Client: The target is a Roadblock/LAMTOR2 domain-containing protein from Burkholderiales: MDELMQRLIDECRMQDAVAMATLDNGMHVFAYPLPDQRTLLALGVGPDAALTAVELLERRAADLRDAADWLPSMFNDGSLYLLRRLKAEEEEGGEALAMQLELAMELLN

The starting minibinder is: KLKAKEMYLVGLGTKATKANVKFMEAVEAAVEAFADFSDEDLLKVTKEAIDVLRGKGEMTEKVQHLFPLPIDAIPFDNEDERTRSPQ

Here is the predicted structure of the unmutated complex.
Amino acid sequence: MDELMQRLIDECRMQDAVAMATLDNGMHVFAYPLPDQRTLLALGVGPDAALTAVELLERRAADLRDAADWLPSMFNDGSLYLLRRLKAEEEEGGEALAMQLELAMELLN
Amino acid sequence: KLKAKEMYLVGLGTKATKANVKFMEAVEAAVEAFADFSDEDLLKVTKEAIDVLRGKGEMTEKVQHLFPLPIDAIPFDNEDERTRSPQ
Repeated sequence: MDELMQRLIDECRMQDAVAMATLDNGMHVFAYPLPDQRTLLALGVGPDAALTAVELLERRAADLRDAADWLPSMFNDGSLYLLRRLKAEEEEGGEALAMQLELAMELLN
Repeated sequence: KLKAKEMYLVGLGTKATKANVKFMEAVEAAVEAFADFSDEDLLKVTKEAIDVLRGKGEMTEKVQHLFPLPIDAIPFDNEDERTRSPQ
């Protein structure tokens, strides 16, 4: 998990471009370059997924202390995303990033 | 462990394009708004957002921060701009 996400973050920074992937479980991920060498990481499900926007908001609210920094968003095609401006320790990958990704995936599953 | 089926790069064109700027500003504003909210306030805004999604409430500024929907944004699905990332 974190090796793939580290590759996305690294490619995003090196190429100054959006780095995206589709995971084996069908989820979508992208890394978006922010100013000051920061990264926005996004994890989402497509419009055909069973998860609704209401369900996502309810799940996030149930775990709000930990989930509040994952911002819910819905794109024009109806896909649902959780967006996170990575903290400095998360930009370097490792356990901090892995813990946050596990939380986001639980919310979207 | 999850594995990627494919990994792509999508050039931003210019990072300052109007749509990208608006999207980034909305995300930054939402992140800052959450930093100041109590758990009670976050729950209140969440219930308001659910009401809007169900057609029972009006979109407010705080609900927009929770659901930033960049009208012009597409989830980076322009095949002409995609470049496969080397492994």

Consultant: Every structure, gain, loss and tie discussed here is computed rather than measured.

Client: The first trial makes M7F, I71F and I74N. The binder's strand residue Met7 touches target Arg7 and Leu8; in a loop, Ile71 hydrogen-bonds to target Asn76 and Ile74 grazes target Phe75. Is predicted binding better or worse?

Consultant: Better, so this becomes the reference, the design we build on. Phe7 adds target Leu4 and Glu11, Phe71 and Asn74 meet target Phe75, and Asn74 hydrogen-bonds to target Tyr81. Broader coverage may help, but no substitution is isolated.

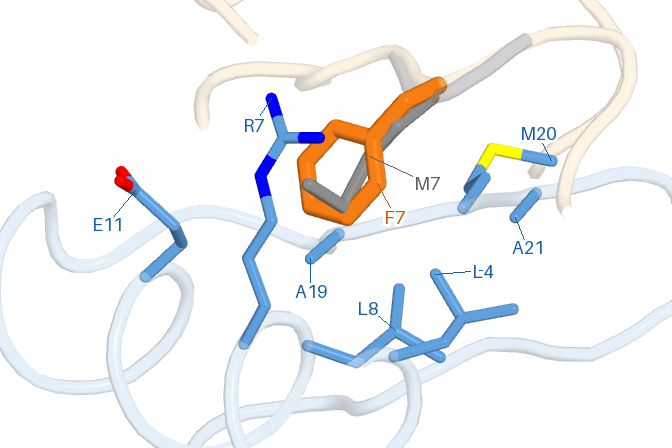
M7F near target Leu4, Arg7, Leu8 and Glu11, with the old side chain gray, the new orange and target residues blue. In every panel, a dashed line is a polar contact in that particular model; the text follows the consensus of the predictions, so the two can differ.

Client: In the binder's first helix, Val31 skims target Arg85. Is weaker binding expected with V31E?

Consultant: No, better binding is predicted, and we keep it. Glu31 forms a salt bridge with that arginine, so complementary charge is the likely reason.

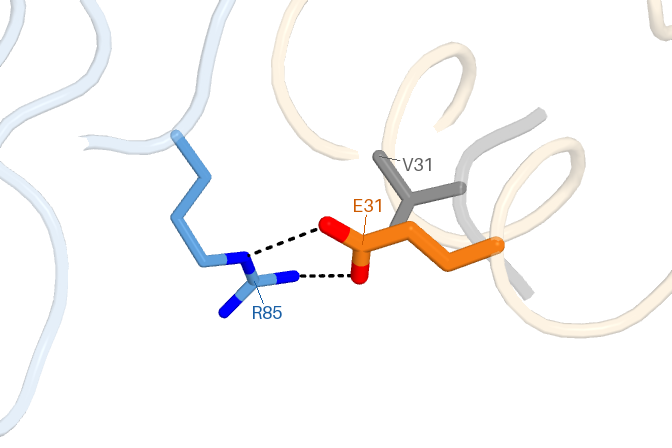
V31E beside target Arg85.

Client: Next come K3Q, N74Y and F76Y, in binder loops. Lys3 bonds to target Asp24, Asn74 to target Asp77 and Ser79, and Phe76 touches target Met20 and His28. Do they strengthen binding?

Consultant: No, predicted binding stays about the same, and the reference stands. Gln3 keeps the backbone bonds, Tyr74 trades hydrogen bonds for packing against target Tyr81, and Tyr76 shifts toward target Phe30. These exchanges may cancel.

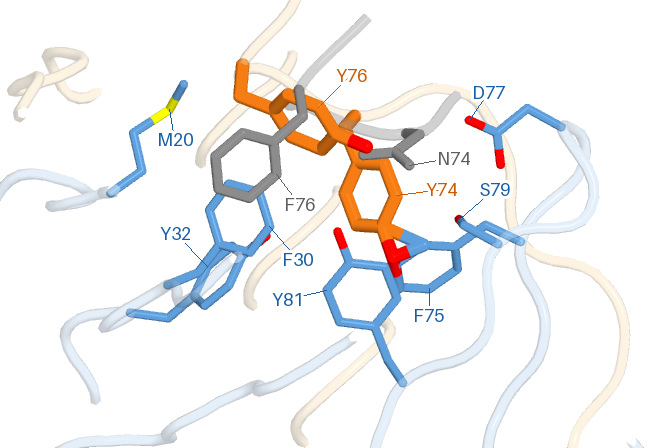
F76Y and N74Y near target Met20, Phe30 and Tyr81, with the old binder overlaid on the new pose.

Client: Binder Asp39, in the second helix, grazes target Leu64 and Arg65; loop residue Leu66 skims target Pro72; Phe71 rests on target Phe75. Does D39I with L66V and F71W outperform the reference?

Consultant: No, they are predicted to perform alike. Ile39 packs more closely, Val66 stays peripheral and Trp71 repeats the old contacts, apparently adding little overall.

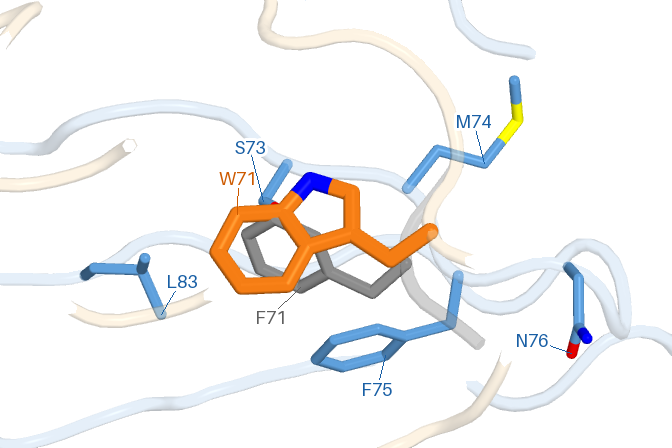
F71W beside target Met74, Phe75 and Asn76.

Client: Val21 in the binder's first helix only brushes target Tyr32. Is V21L an improvement or a liability?

Consultant: Neither; it is computed to be neutral. Leu21 finds no lasting contact, so its extra carbon probably goes unused.

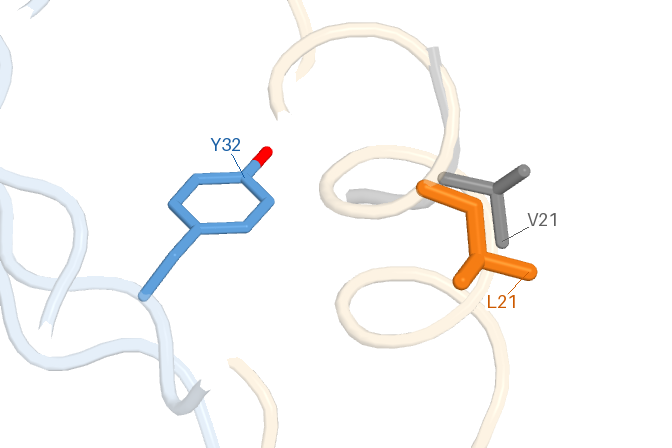
V21L near target Tyr32.

Client: Binder Phe7 covers target Leu4 and Leu8. In the first helix, Asn20 bonds to target Tyr32, and Phe23 touches target Phe30, Leu40, Phe75 and Leu83. Tell me whether F7M, N20A and F23A leave binding better or worse.

Consultant: Better, by prediction, and all three carry forward. Met7 and Ala23 touch less, while Ala20 sits against target Phe30 and Tyr32 and binder Phe67 reaches target Leu80. Less bulk may let the binder settle, though the credit cannot be divided.

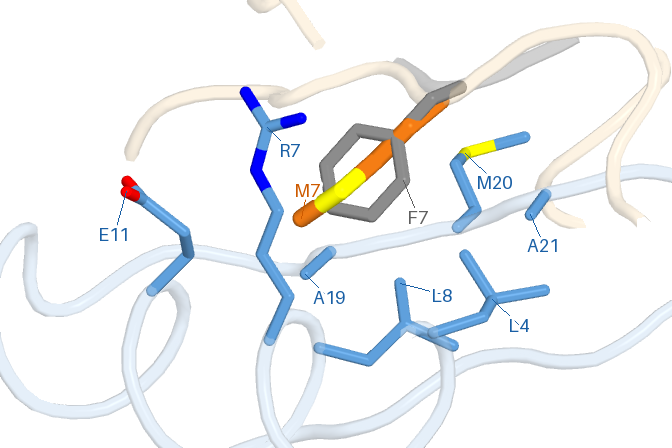
F7M beside target Arg7, Leu8 and Glu11.

Client: Ile50 in the binder's second helix lies against target Val54, Leu57 and Glu58. Would you expect I50S to bind less well?

Consultant: Yes, weaker binding is predicted. Ser50 hardly reaches that helix, and is probably too small and polar to cover its hydrophobic face.

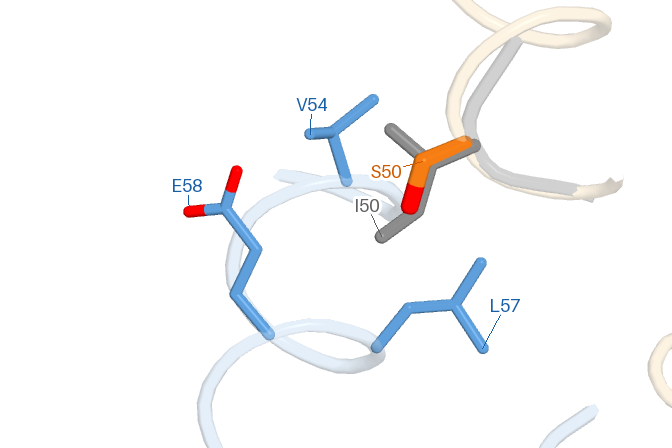
I50S facing target Val54, Leu57 and Glu58.

Client: Binder Met7 contacts target Arg7, Leu8 and Glu11, while loop residues Leu66 and Ala73 graze target Arg60 and Phe75 respectively. Do M7D, L66Y and A73H strengthen binding?

Consultant: No, modelled binding weakens. Tyr66 hydrogen-bonds to target Arg60 and His73 stays marginal, but Asp7 disengages and the strand loses backbone bonds to target Val18 and Met20. A short, charged side chain may unsettle this partly hydrophobic site.

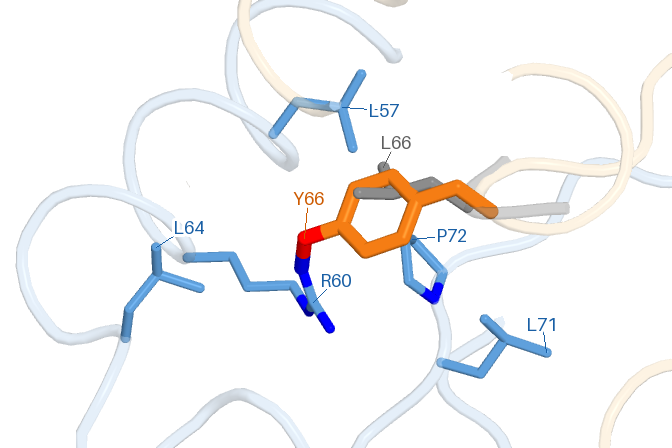
L66Y near target Arg60, Leu71 and Pro72.

Client: Take M7L, V45L and F71K. Binder Met7 sits as before, second-helix Val45 has no stable contact, and Phe71 touches target Ser73, Phe75 and Leu83. Does this variant outperform the reference?

Consultant: No, it is predicted to underperform. Leu7 loses target Glu11, Leu45 stays unengaged, and Lys71 gives up some packing and a backbone bond to target Met74. Those losses may matter, but the cause is not isolated.

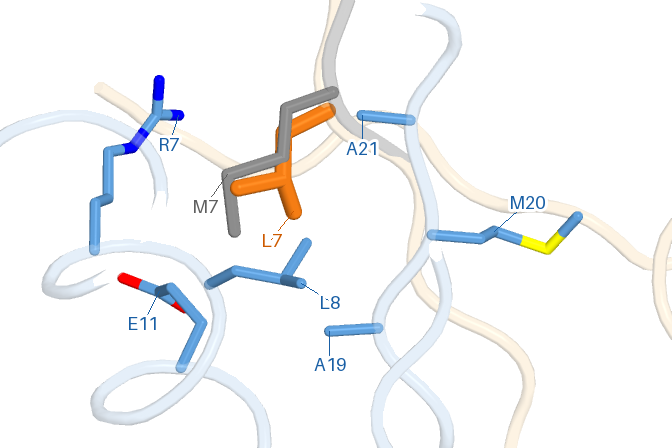
M7L near target Arg7, Leu8 and Glu11.

Client: In binder loops, Leu2 touches target Met105, Pro70 skims target Met74, and Phe76 covers target Met20, Ala21, His28 and Val29. Do L2F, P70K and F76A help or hurt?

Consultant: Neither, in the predictions. Phe2 adds target Asp2, Met5 and Leu101, and Lys70 gains a backbone bond to target Met74, perhaps offsetting the packing that Ala76 loses.

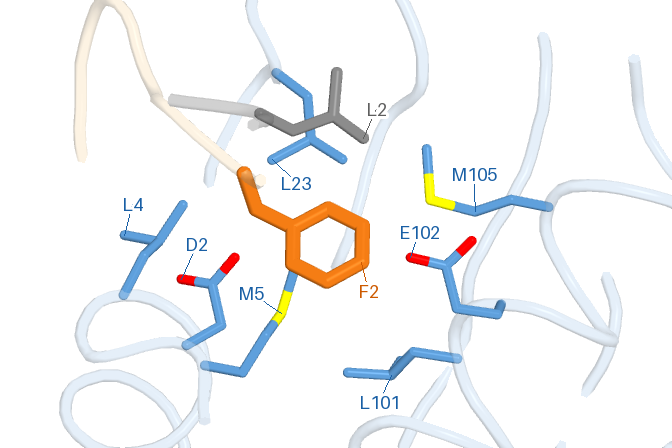
L2F among target Asp2, Met5, Leu101 and Met105.

Client: Binder strand residue Leu9 contacts target Glu11, Gln15 and Ala19; loop residue Pro68 meets target Leu71 and Ser73; terminal Gln87 brushes target Arg7. Is binding better or worse with L9A, P68I and Q87T?

Consultant: Worse, as modelled. Ala9 retains only target Gln15, Ile68 moves to target Leu57, and Thr87 has no steady partner. Reduced strand packing or the loss of proline's rigidity could be responsible.

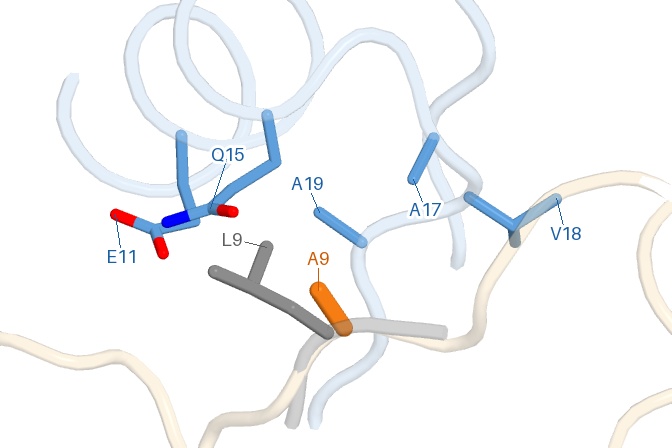
L9A near target Glu11, Gln15 and Ala19.

Client: Ser85 in the binder's tail grazes target Arg7 and Glu11. Is S85L expected to give weaker binding?

Consultant: No, it is predicted to give stronger binding, and the reference takes it on. Leu85 rests against target Glu11, plausibly covering the nonpolar stretch of that side chain.

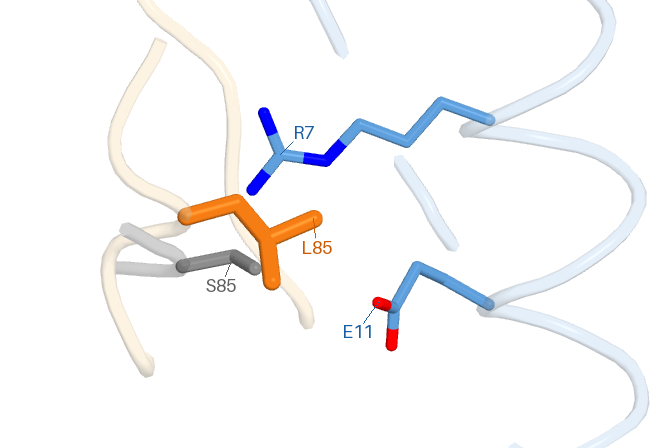
S85L beside target Arg7 and Glu11.

Client: Along the binder's first helix, Thr17 skims target Val18 and Tyr32, Val21 touches that tyrosine, and Met24 meets target Leu34. Do T17G, V21K and M24A strengthen binding?

Consultant: Yes, predicted binding strengthens, and all are kept. Gly17 and Lys21 preserve the old contacts, Ala24 meets target Tyr32 and Leu40, and binder Leu12 gains target Asp16 and Ala17. A slimmer helix face may again fit better.

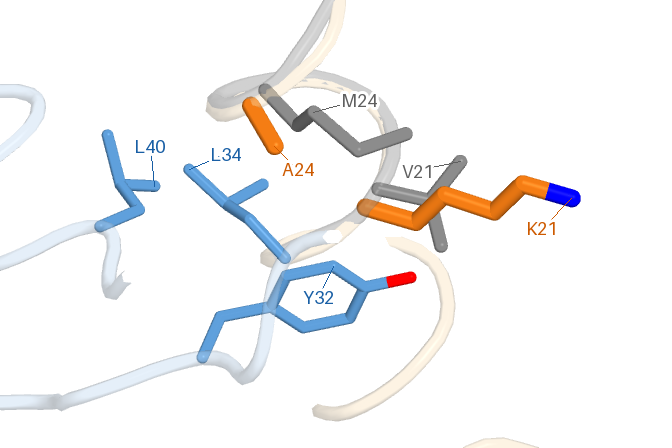
M24A and V21K near target Tyr32, Leu34 and Leu40.

Client: On the binder's helices, Ala19 brushes target Phe75, Glu31 pairs with target Arg85, and Ile50 covers target Val54 and Leu57. Does A19W with E31D and I50F beat the reference?

Consultant: No, its computed binding is weaker. Trp19 packs against target Phe75, Asp31 keeps the salt bridge and Phe50 keeps its partners, but binder Ala20, Ala24 and Thr46 lose contacts. Added bulk might lift the helices away.

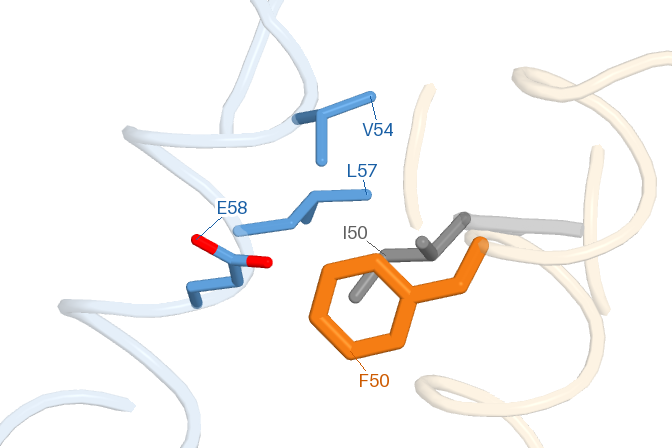
I50F facing target Val54, Leu57 and Glu58.

Client: Binder Met7 now touches target Leu4, Arg7 and Leu8, and Phe71 touches target Ser73, Met74 and Phe75. Are M7L and F71K an improvement or a liability here?

Consultant: A predicted improvement, and both carry forward. Leu7 keeps those partners, Lys71 bonds through its backbone to target Asn76, and binder Pro68 gains backbone bonds to target Ser73 and Met74. The pair fares worse alongside V45L, but the reference differs too, so either V45L or the context could explain the reversal.

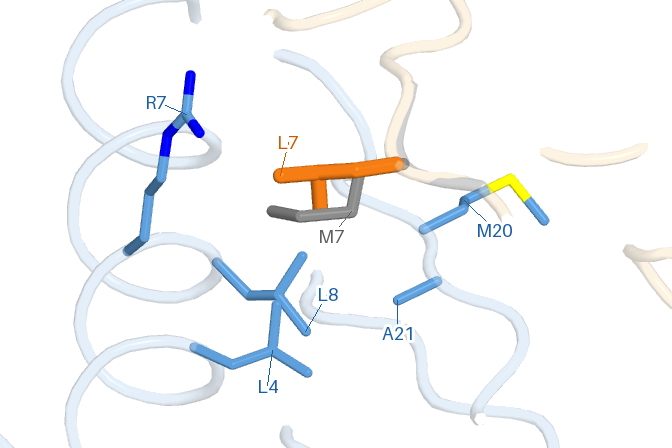
M7L beside target Leu4, Arg7 and Leu8.

Client: Binder Ala30, in the first helix, touches target Leu71; loop residues Leu69 and Leu85 touch target Met74 and Glu11 respectively. Tell me how A30L, L69F and L85E leave binding.

Consultant: Far worse, by prediction. Leu30 still meets target Leu71, but binder Pro68 loses it, Phe69 loosens and Glu85 disengages. Crowding and repulsion from target Glu11 are both plausible.

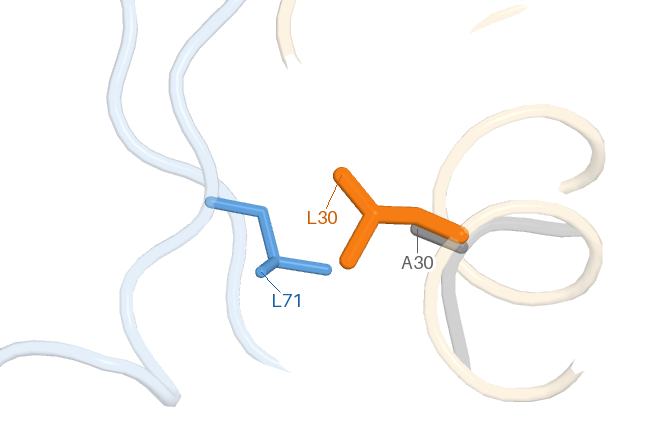
A30L beside target Leu71.

Client: Leu53 in the binder's second helix contacts target Ala53 and Val54. Would you expect L53I to weaken binding?

Consultant: No, comparable binding is expected, so the leucine stays. Ile53 holds only target Val54, but similar hydrophobic character seems sufficient.

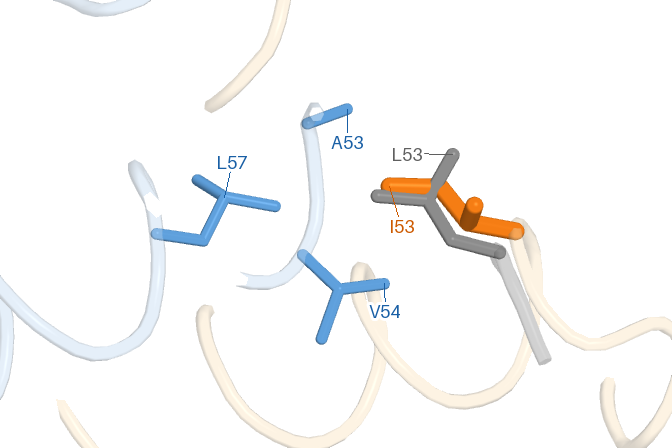
L53I near target Ala53, Val54 and Leu57.

Client: Binder loop residue Asp72 lies against target Phe75 and bonds to target Asn76. Does D72N strengthen binding?

Consultant: No, modelled binding is about the same. Asn72 keeps the packing and backbone pairing, suggesting the charge matters little.

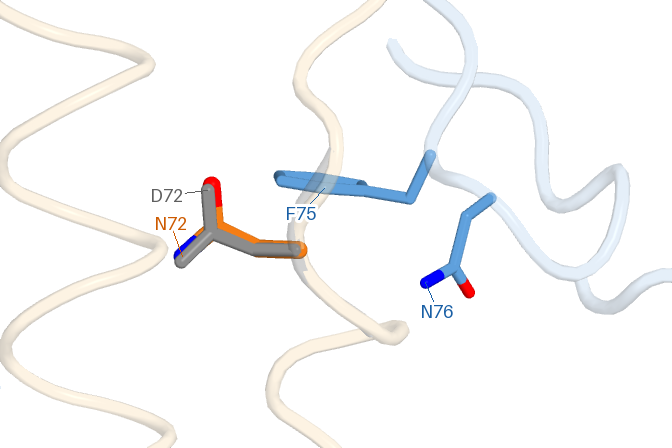
D72N beside target Phe75 and Asn76.

Client: In binder loops, Leu12 touches target Asp16, Ala17, Tyr32 and Pro33; Phe67 nestles among target Ala53, Pro72, Met74 and Leu80; Asp72 sits as before. Does L12Y with F67T and D72I outperform the reference?

Consultant: No, it is predicted to underperform. Tyr12 adds hydrogen bonds and Ile72 keeps the backbone pairing, but Thr67 disengages and binder Pro68 loses its bonds. Removing the aromatic anchor probably outweighs the gains.

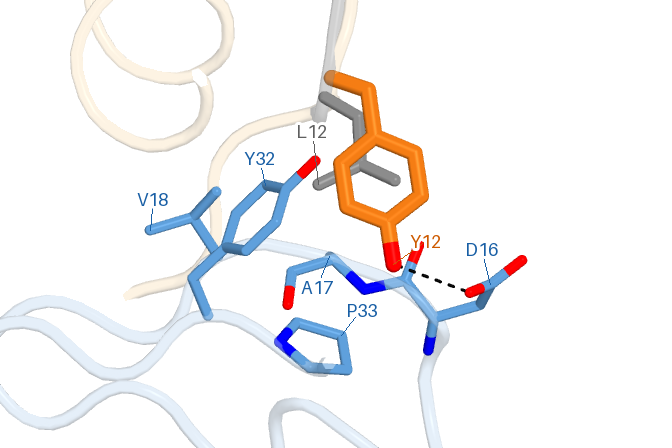
L12Y among target Asp16, Ala17, Tyr32 and Pro33.

Client: Which design ranks best overall?

Consultant: The reference that takes on M7L and F71K, predicted to bind far better than the start, with a confidently modelled interface: KLKAKELYLVGLGTKAGKAAKKAAEAVEAAEEAFADFSDEDLLKVTKEAIDVLRGKGEMTEKVQHLFPLPKDANPFDNEDERTRLPQ

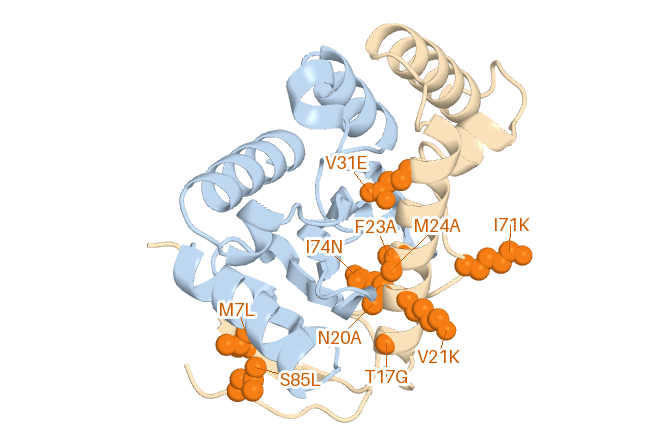
The final complex, with the target pale blue, the binder pale orange and side chains that differ from the start as orange spheres.

Client: What does this target want from a binder?

Consultant: The predictions favor a binder strand paired with target Val18, Met20 and Thr22, carrying hydrophobic side chains at binder positions 7 and 9. On the binder's helices, they favor small residues at 20, 23, 24 and 30, glutamate at 31 facing target Arg85, and aliphatic residues at 50 and 53. Binder Phe67 and Pro68 appear to seat a loop whose backbone bonds along target Ser73 to Asn76, and leucine suits binder position 85.

They disfavor serine at binder position 50 and, on evidence from combined substitutions only, acidic residues at 7 or 85, extra bulk on the helix faces and loss of the ring at 67.